# Tuning an antibody against a Clostridium DUF1659 protein

The target was a DUF1659 domain-containing protein from Clostridium: MAVTKNLVKNAVVMKYGTGVMDEKGKEVIKSYKLSSIKDGATEEEVLELSKDFNKILNKPIHGLFREYQENIKES

The starting binder was an antibody Fv with heavy and light chains: VH: EVQLVQSGAEVKKPGESLKISCKGSGYTFTSYALAWVRQMPGKGLEWMGMIFPKYLLTRYSPSFQGQVTISADKSITTAYLQWSSLKASDTAMYYCARYNTDDGRRLDYWGQGTLVTVSS VL: DIVMTQTPLSSPVTLGQPASISCRSSQSLLLSDGDNRLSWLQQRPGQPPRLLIYKASTRASGVPDRFSGSGAGTDFTLKISRVEAEDVGVYYCMQLYDLPSTFGGGTKVEIK

The predicted pose of the binder on its target:
Amino acid sequence: MAVTKNLVKNAVVMKYGTGVMDEKGKEVIKSYKLSSIKDGATEEEVLELSKDFNKILNKPIHGLFREYQENIKES
Amino acid sequence: EVQLVQSGAEVKKPGESLKISCKGSGYTFTSYALAWVRQMPGKGLEWMGMIFPKYLLTRYSPSFQGQVTISADKSITTAYLQWSSLKASDTAMYYCARYNTDDGRRLDYWGQGTLVTVSS
Amino acid sequence: DIVMTQTPLSSPVTLGQPASISCRSSQSLLLSDGDNRLSWLQQRPGQPPRLLIYKASTRASGVPDRFSGSGAGTDFTLKISRVEAEDVGVYYCMQLYDLPSTFGGGTKVEIK
């Protein structure tokens, strides 16, 4: 029995603080989803990419997330 | 000297594919993002999206997501804007522009524009 | 998306007289570093856009000092102290605070 995997989702989500406070006094957070990341990128490469992209926005990064999903099925 | 040289004007019919180019020179191509900007006849400017060539990373305006493909070839320092099936409403002038992030974010250099005419 | 509103739509000006163009954003363009992410572009007839001003008030290289930008937050102004024939064209404000970047609707400056 052979098993194959199909990459369904591989994205980096960059969360940053807006400096704007909501009605409860918490900072409003926005997200940018970067969907073009090649399979197999290291955490260091993802971080470097996010820093370079943030040069366009120059906003503090609150968090950096990788969203990863594979479809596993019998071949 | 920084230059962005775009491909020549195109006359196409609806349903045809098209790929236009923007060649950067006089700077390190992979170090600067490029934007594509549309100007419909007699209208203002619209940001379509961008590419960061170092990573081939793209970001699209929601209005253009799924309508065009932005790509680049680092070996010839060229970015591309591509349609799989042109519509008459794609008739416009298309500019590429370079992001400068050294001091204040800005689009500091612009290509000369590529006129795309789509008509029956 | 950040909405950019320019006034006036058209500014006919006597040669040698000043012109003033207003741009208002739907939210503040001031980032924590103290810089406003607002640019002004000039588009002469038949030409591509050209960067005039960035960070609301900094002139780009090669831009004459008769062009000045001011304002902060949500309200910005471009002034031409003495309009010359070469200043005819359409002027756009543009925000680079958030993606997608957005432009004002443009202001046509012309000699009357």

The site centred on a helical stretch of the target, where nonpolar L49, F53 and I56 lay among charged E48, D52 and K55. It also took in a target strand carrying Y32 and L34, and a loop carrying N58 and K59. The antibody's CDR-H2 covered helix and strand, CDR-H3 met the end of the helix, and the light chain reached the loop and strand.

Numbering is sequential along each chain. All effects on binding described here, like the structures, come from computational prediction and not from experiment.

## Trial 1: heavy R105A

Heavy R105A, in CDR-H3, was predicted to be advantageous. The arginine had hydrogen-bonded to the backbone of target K55 and I56, which alanine only grazed. Light R37 now bonded to target I56 instead, so removing the long side chain may have relieved crowding. This variant became the template, the running best on which further mutations were made.

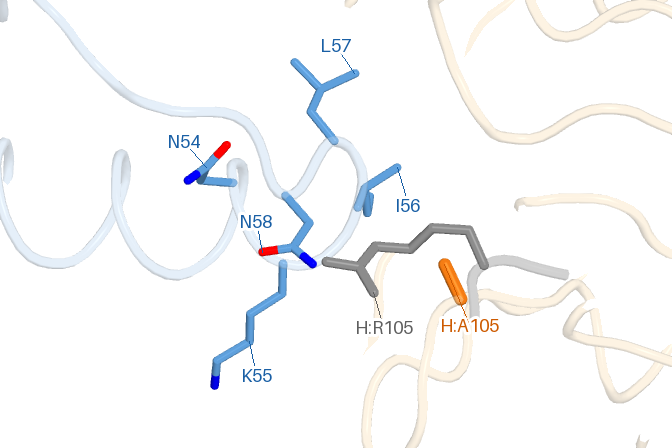
Heavy R105A beside target K55, I56 and N58, with the old side chain gray, the new one orange and target residues blue. Dashes in these pictures mark polar contacts in a single prediction; the text counts only contacts that most of the models share.

## Trial 2: heavy Y55L

Heavy Y55L, in CDR-H2, brought a predicted loss. Tyrosine had rested against target L49 and D52 and hydrogen-bonded to the latter. Leucine lay against target E45 and L49, apparently too little compensation for that bond in this setting. The template was unchanged.

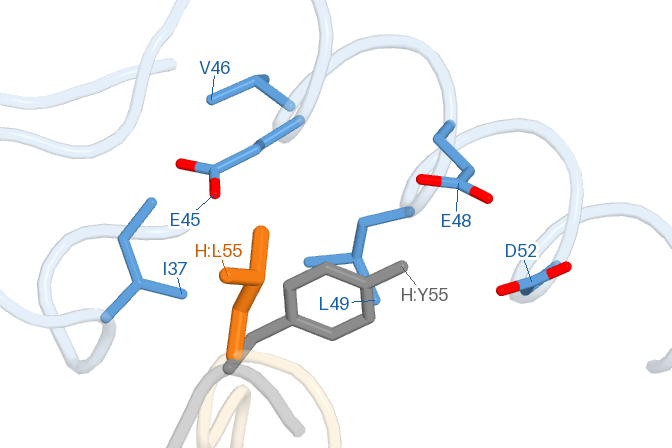
Heavy Y55L with target E45, L49 and D52.

## Trial 3: light L31W/R37P

The CDR-L1 pair light L31W/R37P was predicted to be damaging and was dropped. Leucine had touched target N58 and K59, whereas tryptophan spread over target Y16, K59 and P60. Proline gave up the arginine's bond to target I56. Either the bulky ring or proline's constrained backbone could have been responsible.

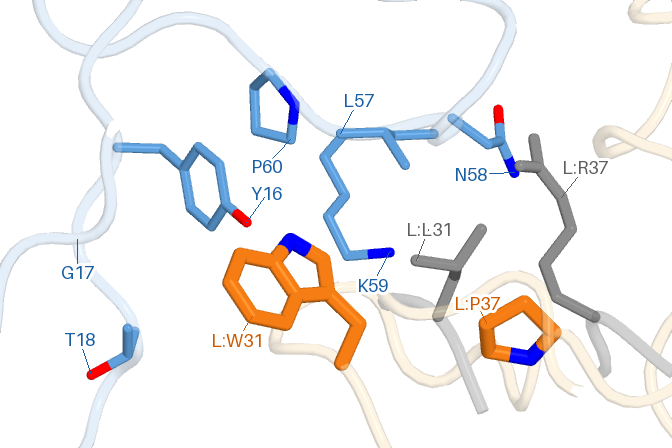
Light L31W/R37P near target Y16, N58, K59 and P60.

## Trial 4: heavy T58L

Heavy T58L was predicted to be tolerated. This CDR-H2 threonine had no consistent target contact, and leucine merely brushed target S35 and S36, probably burying little of its extra surface. The template kept threonine.

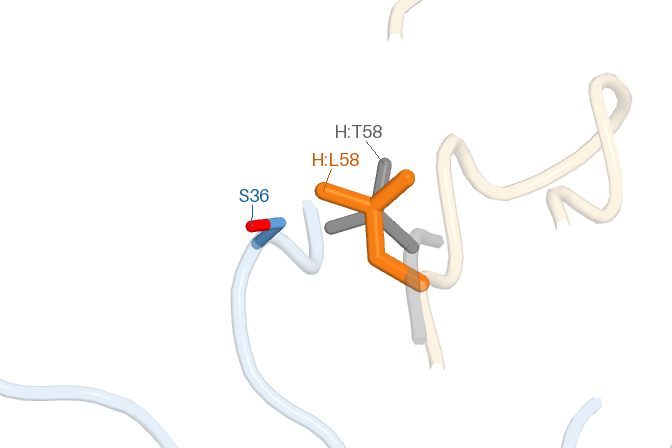
Heavy T58L next to target S36.

## Trial 5: heavy L57A/light L31Q

Heavy L57A/light L31Q gave a predicted gain and became the template. In CDR-H2, leucine had contacted target L34, L49 and F53, while alanine kept only L49. Meanwhile heavy F52 gained contact with target L49, F53 and I56, suggesting that a smaller neighbour let its ring settle onto the nonpolar face of the helix.

At light 31, packing against target N58 and K59 gave way to a hydrogen bond from glutamine to the target L57 backbone. Some contacts disappeared, including the bond between light D98 and target Y16. Neither mutation was tested alone, so the credit cannot be divided.

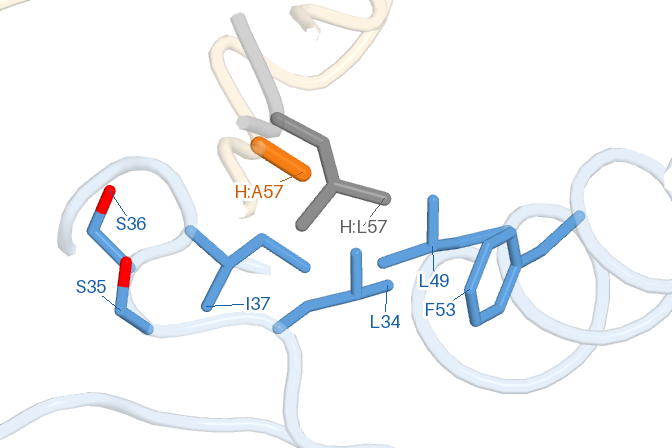
Heavy L57A with target L34, L49 and F53.

## Trial 6: light D33N

Predicted binding was essentially unchanged by light D33N, which was not kept. The CDR-L1 aspartate had hydrogen-bonded to target N58, and asparagine made only glancing contact, so that bond seemed to contribute little.

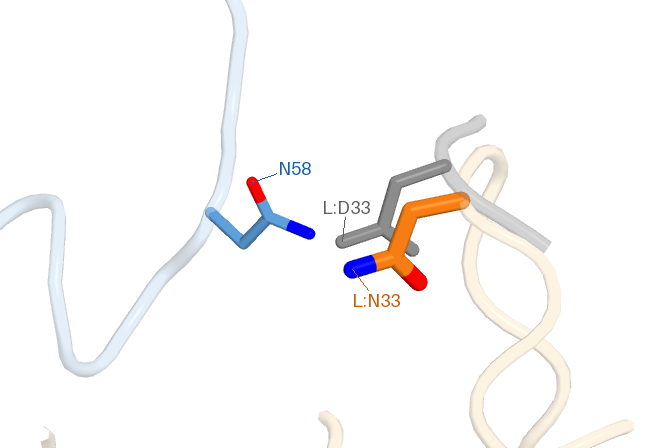
Light D33N beside target N58.

## Trial 7: light D98N

Light D98N, in CDR-L3, was predicted to be tolerated. Asparagine preserved the hydrogen bond to target Y32 and added one to target K59, while CDR-H2 both gained and lost contacts. The negative charge appeared dispensable, but aspartate stayed in the template.

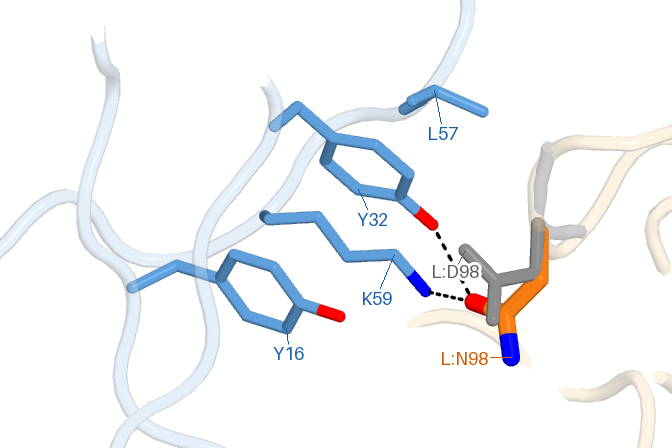
Light D98N with target Y32 and K59.

## Trial 8: heavy Y55L

Heavy Y55L, made on the current template, was predicted to be advantageous and was carried forward. By now the tyrosine also touched target I37 and shared a backbone-to-backbone hydrogen bond with target K38. Leucine kept that bond, surrendered the one to target D52, and nestled among target I37, K38, A41, E45 and L49. Heavy F52 and A57 both picked up target L34.

The same mutation had been a predicted loss in trial 2. The intervening heavy L57A/light L31Q pair probably reseated CDR-H2, bringing a pocket suited to a branched, nonpolar side chain within reach.

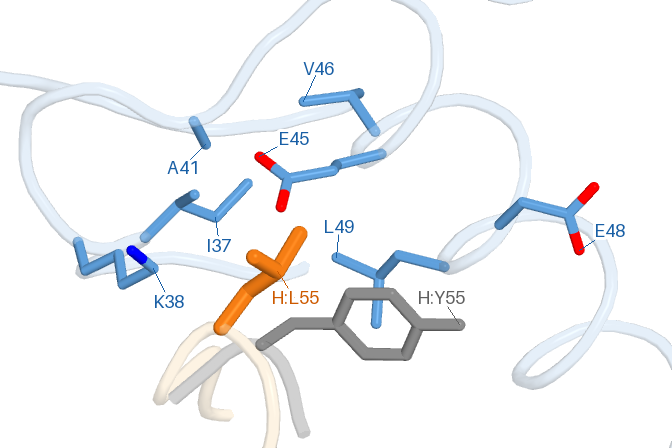
Heavy Y55L among target I37, K38, A41, E45 and L49.

## Trial 9: heavy K54R

Heavy K54R produced a predicted loss, so lysine remained. It had only skimmed target K38 from CDR-H2, and arginine found no lasting partner. A salt bridge between light D98 and target K30 vanished elsewhere, but the local contacts did not explain the result.

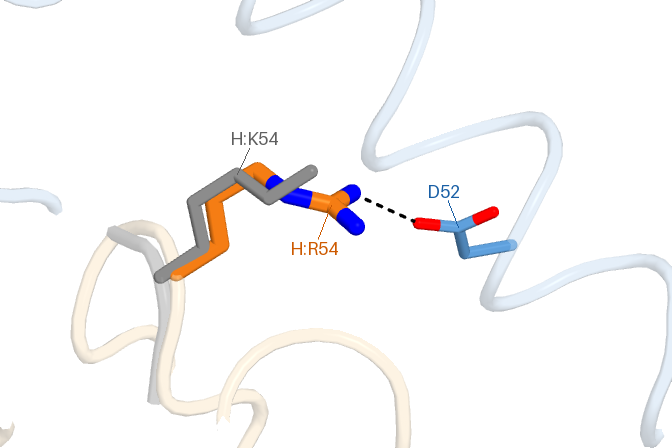
Heavy K54R near target D52.

## Trial 10: heavy L55Q

Heavy L55Q was predicted to be damaging and was set aside. Glutamine added a hydrogen bond to the target E45 backbone but lost leucine's packing against target I37, K38 and A41. A polar bond seemed a poor substitute for filling the pocket.

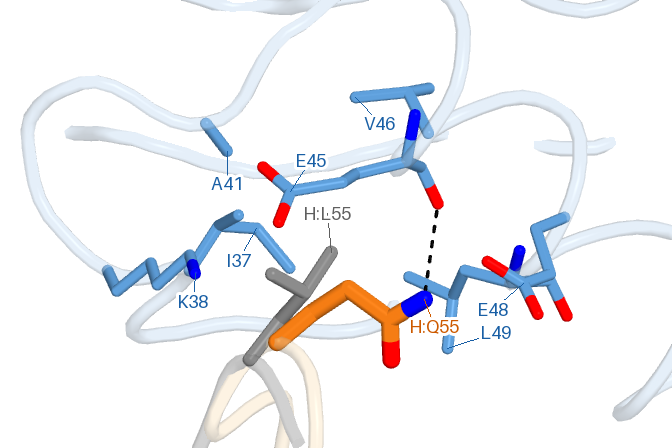
Heavy L55Q with target I37, A41, E45 and L49.

## Trial 11: heavy L55Y/light D35N

Combining heavy L55Y/light D35N led to a predicted loss, and the template stood. Tyrosine regained its bond to target D52 but left target A41 and E45, while heavy F52 and A57 withdrew from target L34. The CDR-L1 mutation removed only a faint contact with target N58. Given trial 8, tyrosine was the likelier cause.

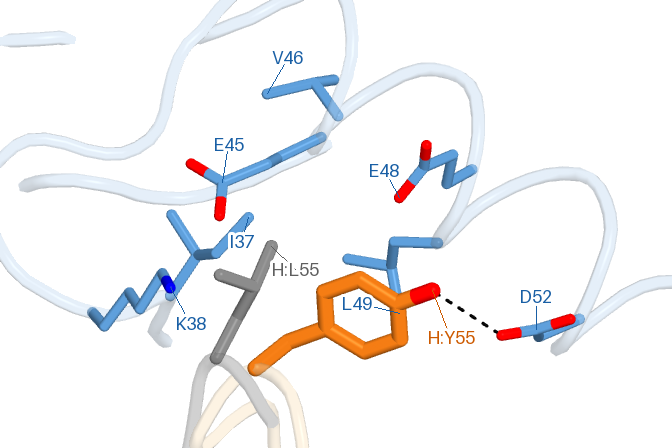
Heavy L55Y beside target I37, E48, L49 and D52.

## Trial 12: heavy L55Y/light R37Y

Heavy L55Y/light R37Y was predicted to be damaging and was not adopted. Heavy Y55 lay along target E48, L49 and D52, losing the backbone bond to target K38. Light Y37 hydrogen-bonded to target N58, replacing arginine's bonds to the backbone of target K55 and I56. Vacating the leucine pocket probably contributed, though the light mutation's share was unclear.

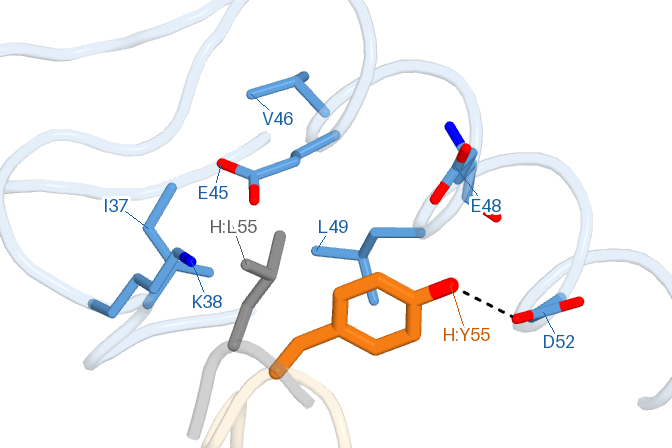
Heavy L55Y with target K38, E48, L49 and D52.

## Trial 13: heavy L55K/T101D

Heavy L55K/T101D caused a large predicted loss and was discarded. Lysine formed a salt bridge with target E45 but lost target I37, K38 and A41, including the backbone bond. In CDR-H3, threonine had touched target K55 and I56, and aspartate kept only the first. Both mutations put charge near nonpolar surface, where shedding water is costly, which may explain the size of the drop.

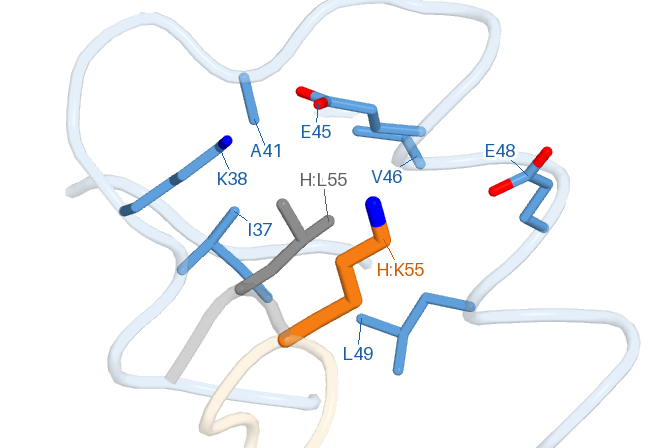
Heavy L55K near target I37, K38, E45 and L49.

## Trial 14: heavy L56Y

Heavy L56Y was predicted to be neutral. Tyrosine leaned on target K38 just as leucine had, suggesting that this CDR-H2 position had room for a ring but little use for it. The template retained leucine.

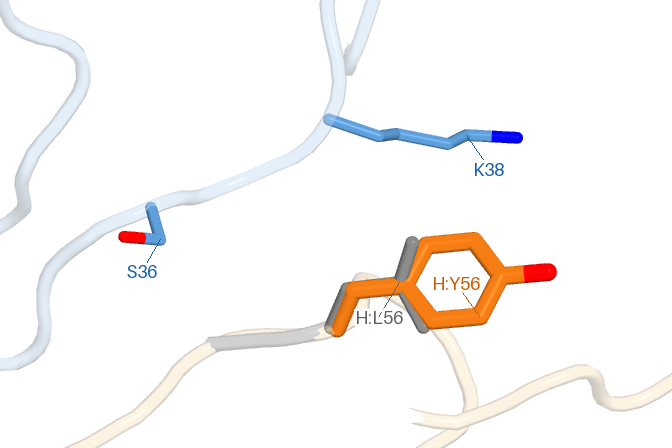
Heavy L56Y beside target S36 and K38.

## Trial 15: heavy L56F/light R37L

The pair heavy L56F/light R37L was predicted to be tolerated, leaving the template as it was. Phenylalanine maintained the contact with target K38. Light L37 lost all of arginine's target contacts, while light Q31 moved its hydrogen bond from target L57 to N58. Unless the mutations offset each other, the arginine's bonds were not essential.

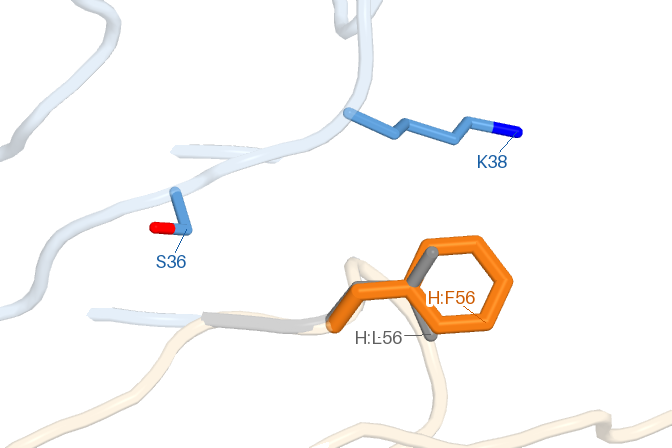
Heavy L56F with target S36 and K38.

## Trial 16: heavy L55Y/T101V

For heavy L55Y/T101V the result was a predicted loss, and neither mutation was kept. Valine, similar in shape to threonine, preserved the packing against target K55 and I56. Tyrosine again bonded to target D52 at the expense of target I37, A41 and E45, making it the more plausible cause.

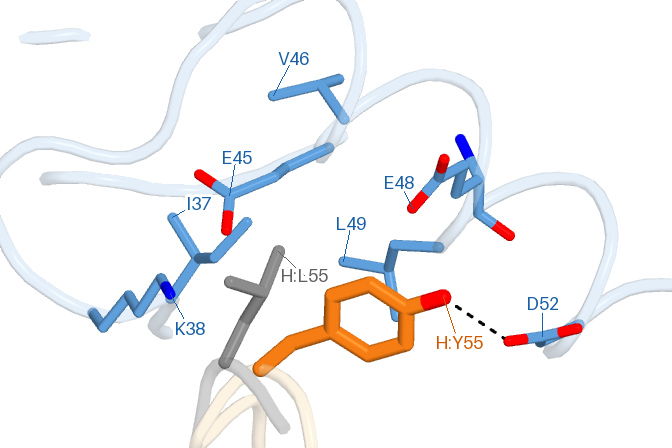
Heavy L55Y among target E45, E48, L49 and D52.

## Trial 17: heavy L55D

Heavy L55D was predicted to be damaging, so leucine stayed. Aspartate held the backbone bond to target K38 but packed against target L49 alone. It was probably too small and polar for the pocket, and nearby target E45 may have repelled its charge.

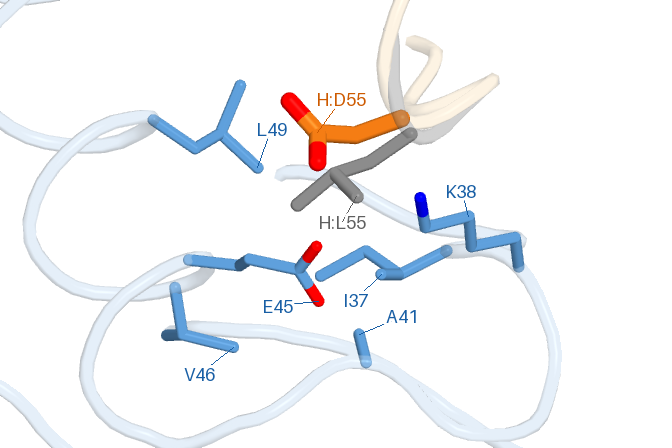
Heavy L55D with target K38, E45 and L49.

## The final design and what the target wants

The best design carried heavy Y55L/L57A/R105A and light L31Q, a large predicted gain over the start: VH: EVQLVQSGAEVKKPGESLKISCKGSGYTFTSYALAWVRQMPGKGLEWMGMIFPKLLATRYSPSFQGQVTISADKSITTAYLQWSSLKASDTAMYYCARYNTDDGARLDYWGQGTLVTVSS VL: DIVMTQTPLSSPVTLGQPASISCRSSQSLLQSDGDNRLSWLQQRPGQPPRLLIYKASTRASGVPDRFSGSGAGTDFTLKISRVEAEDVGVYYCMQLYDLPSTFGGGTKVEIK

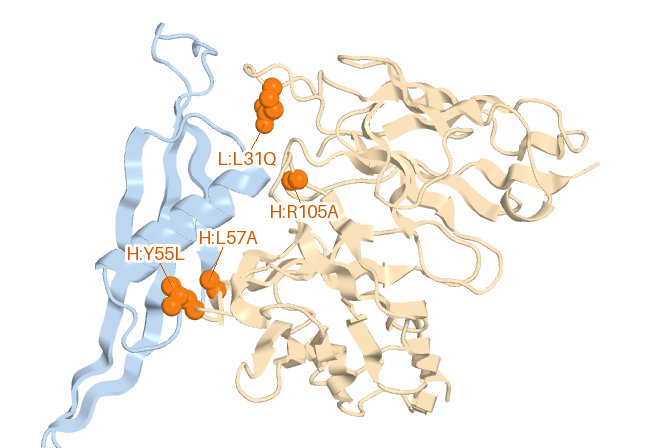
The final complex, with the target pale blue, the binder pale orange and side chains that differ from the start as orange spheres.

The predictions favored a compact, nonpolar CDR-H2. Heavy F52 spread its ring over target L34, L49, F53 and I56, with a small alanine nearby at heavy 57. Leucine at heavy 55 filled the pocket between target I37, A41 and L49, but helped only once heavy A57 and light Q31 were present. Backbone bonds from heavy L55 and T58 tied the loop to target K38 and S35.

At the end of the helix, the favored arrangement had a small residue at heavy 105, uncharged heavy Y99 and T101 against target I56, and polar light Q31 bonding to the target backbone. Light D98 and L99 covered target Y32 and F53. Heavy 56 accepted aromatic rings, and light 33 and 98 accepted asparagine.

In this setting, the predictions argued against tyrosine, glutamine or a charge at heavy 55, arginine at heavy 54, the light L31W/R37P pair and, most strongly, charges at heavy 55 and 101 together.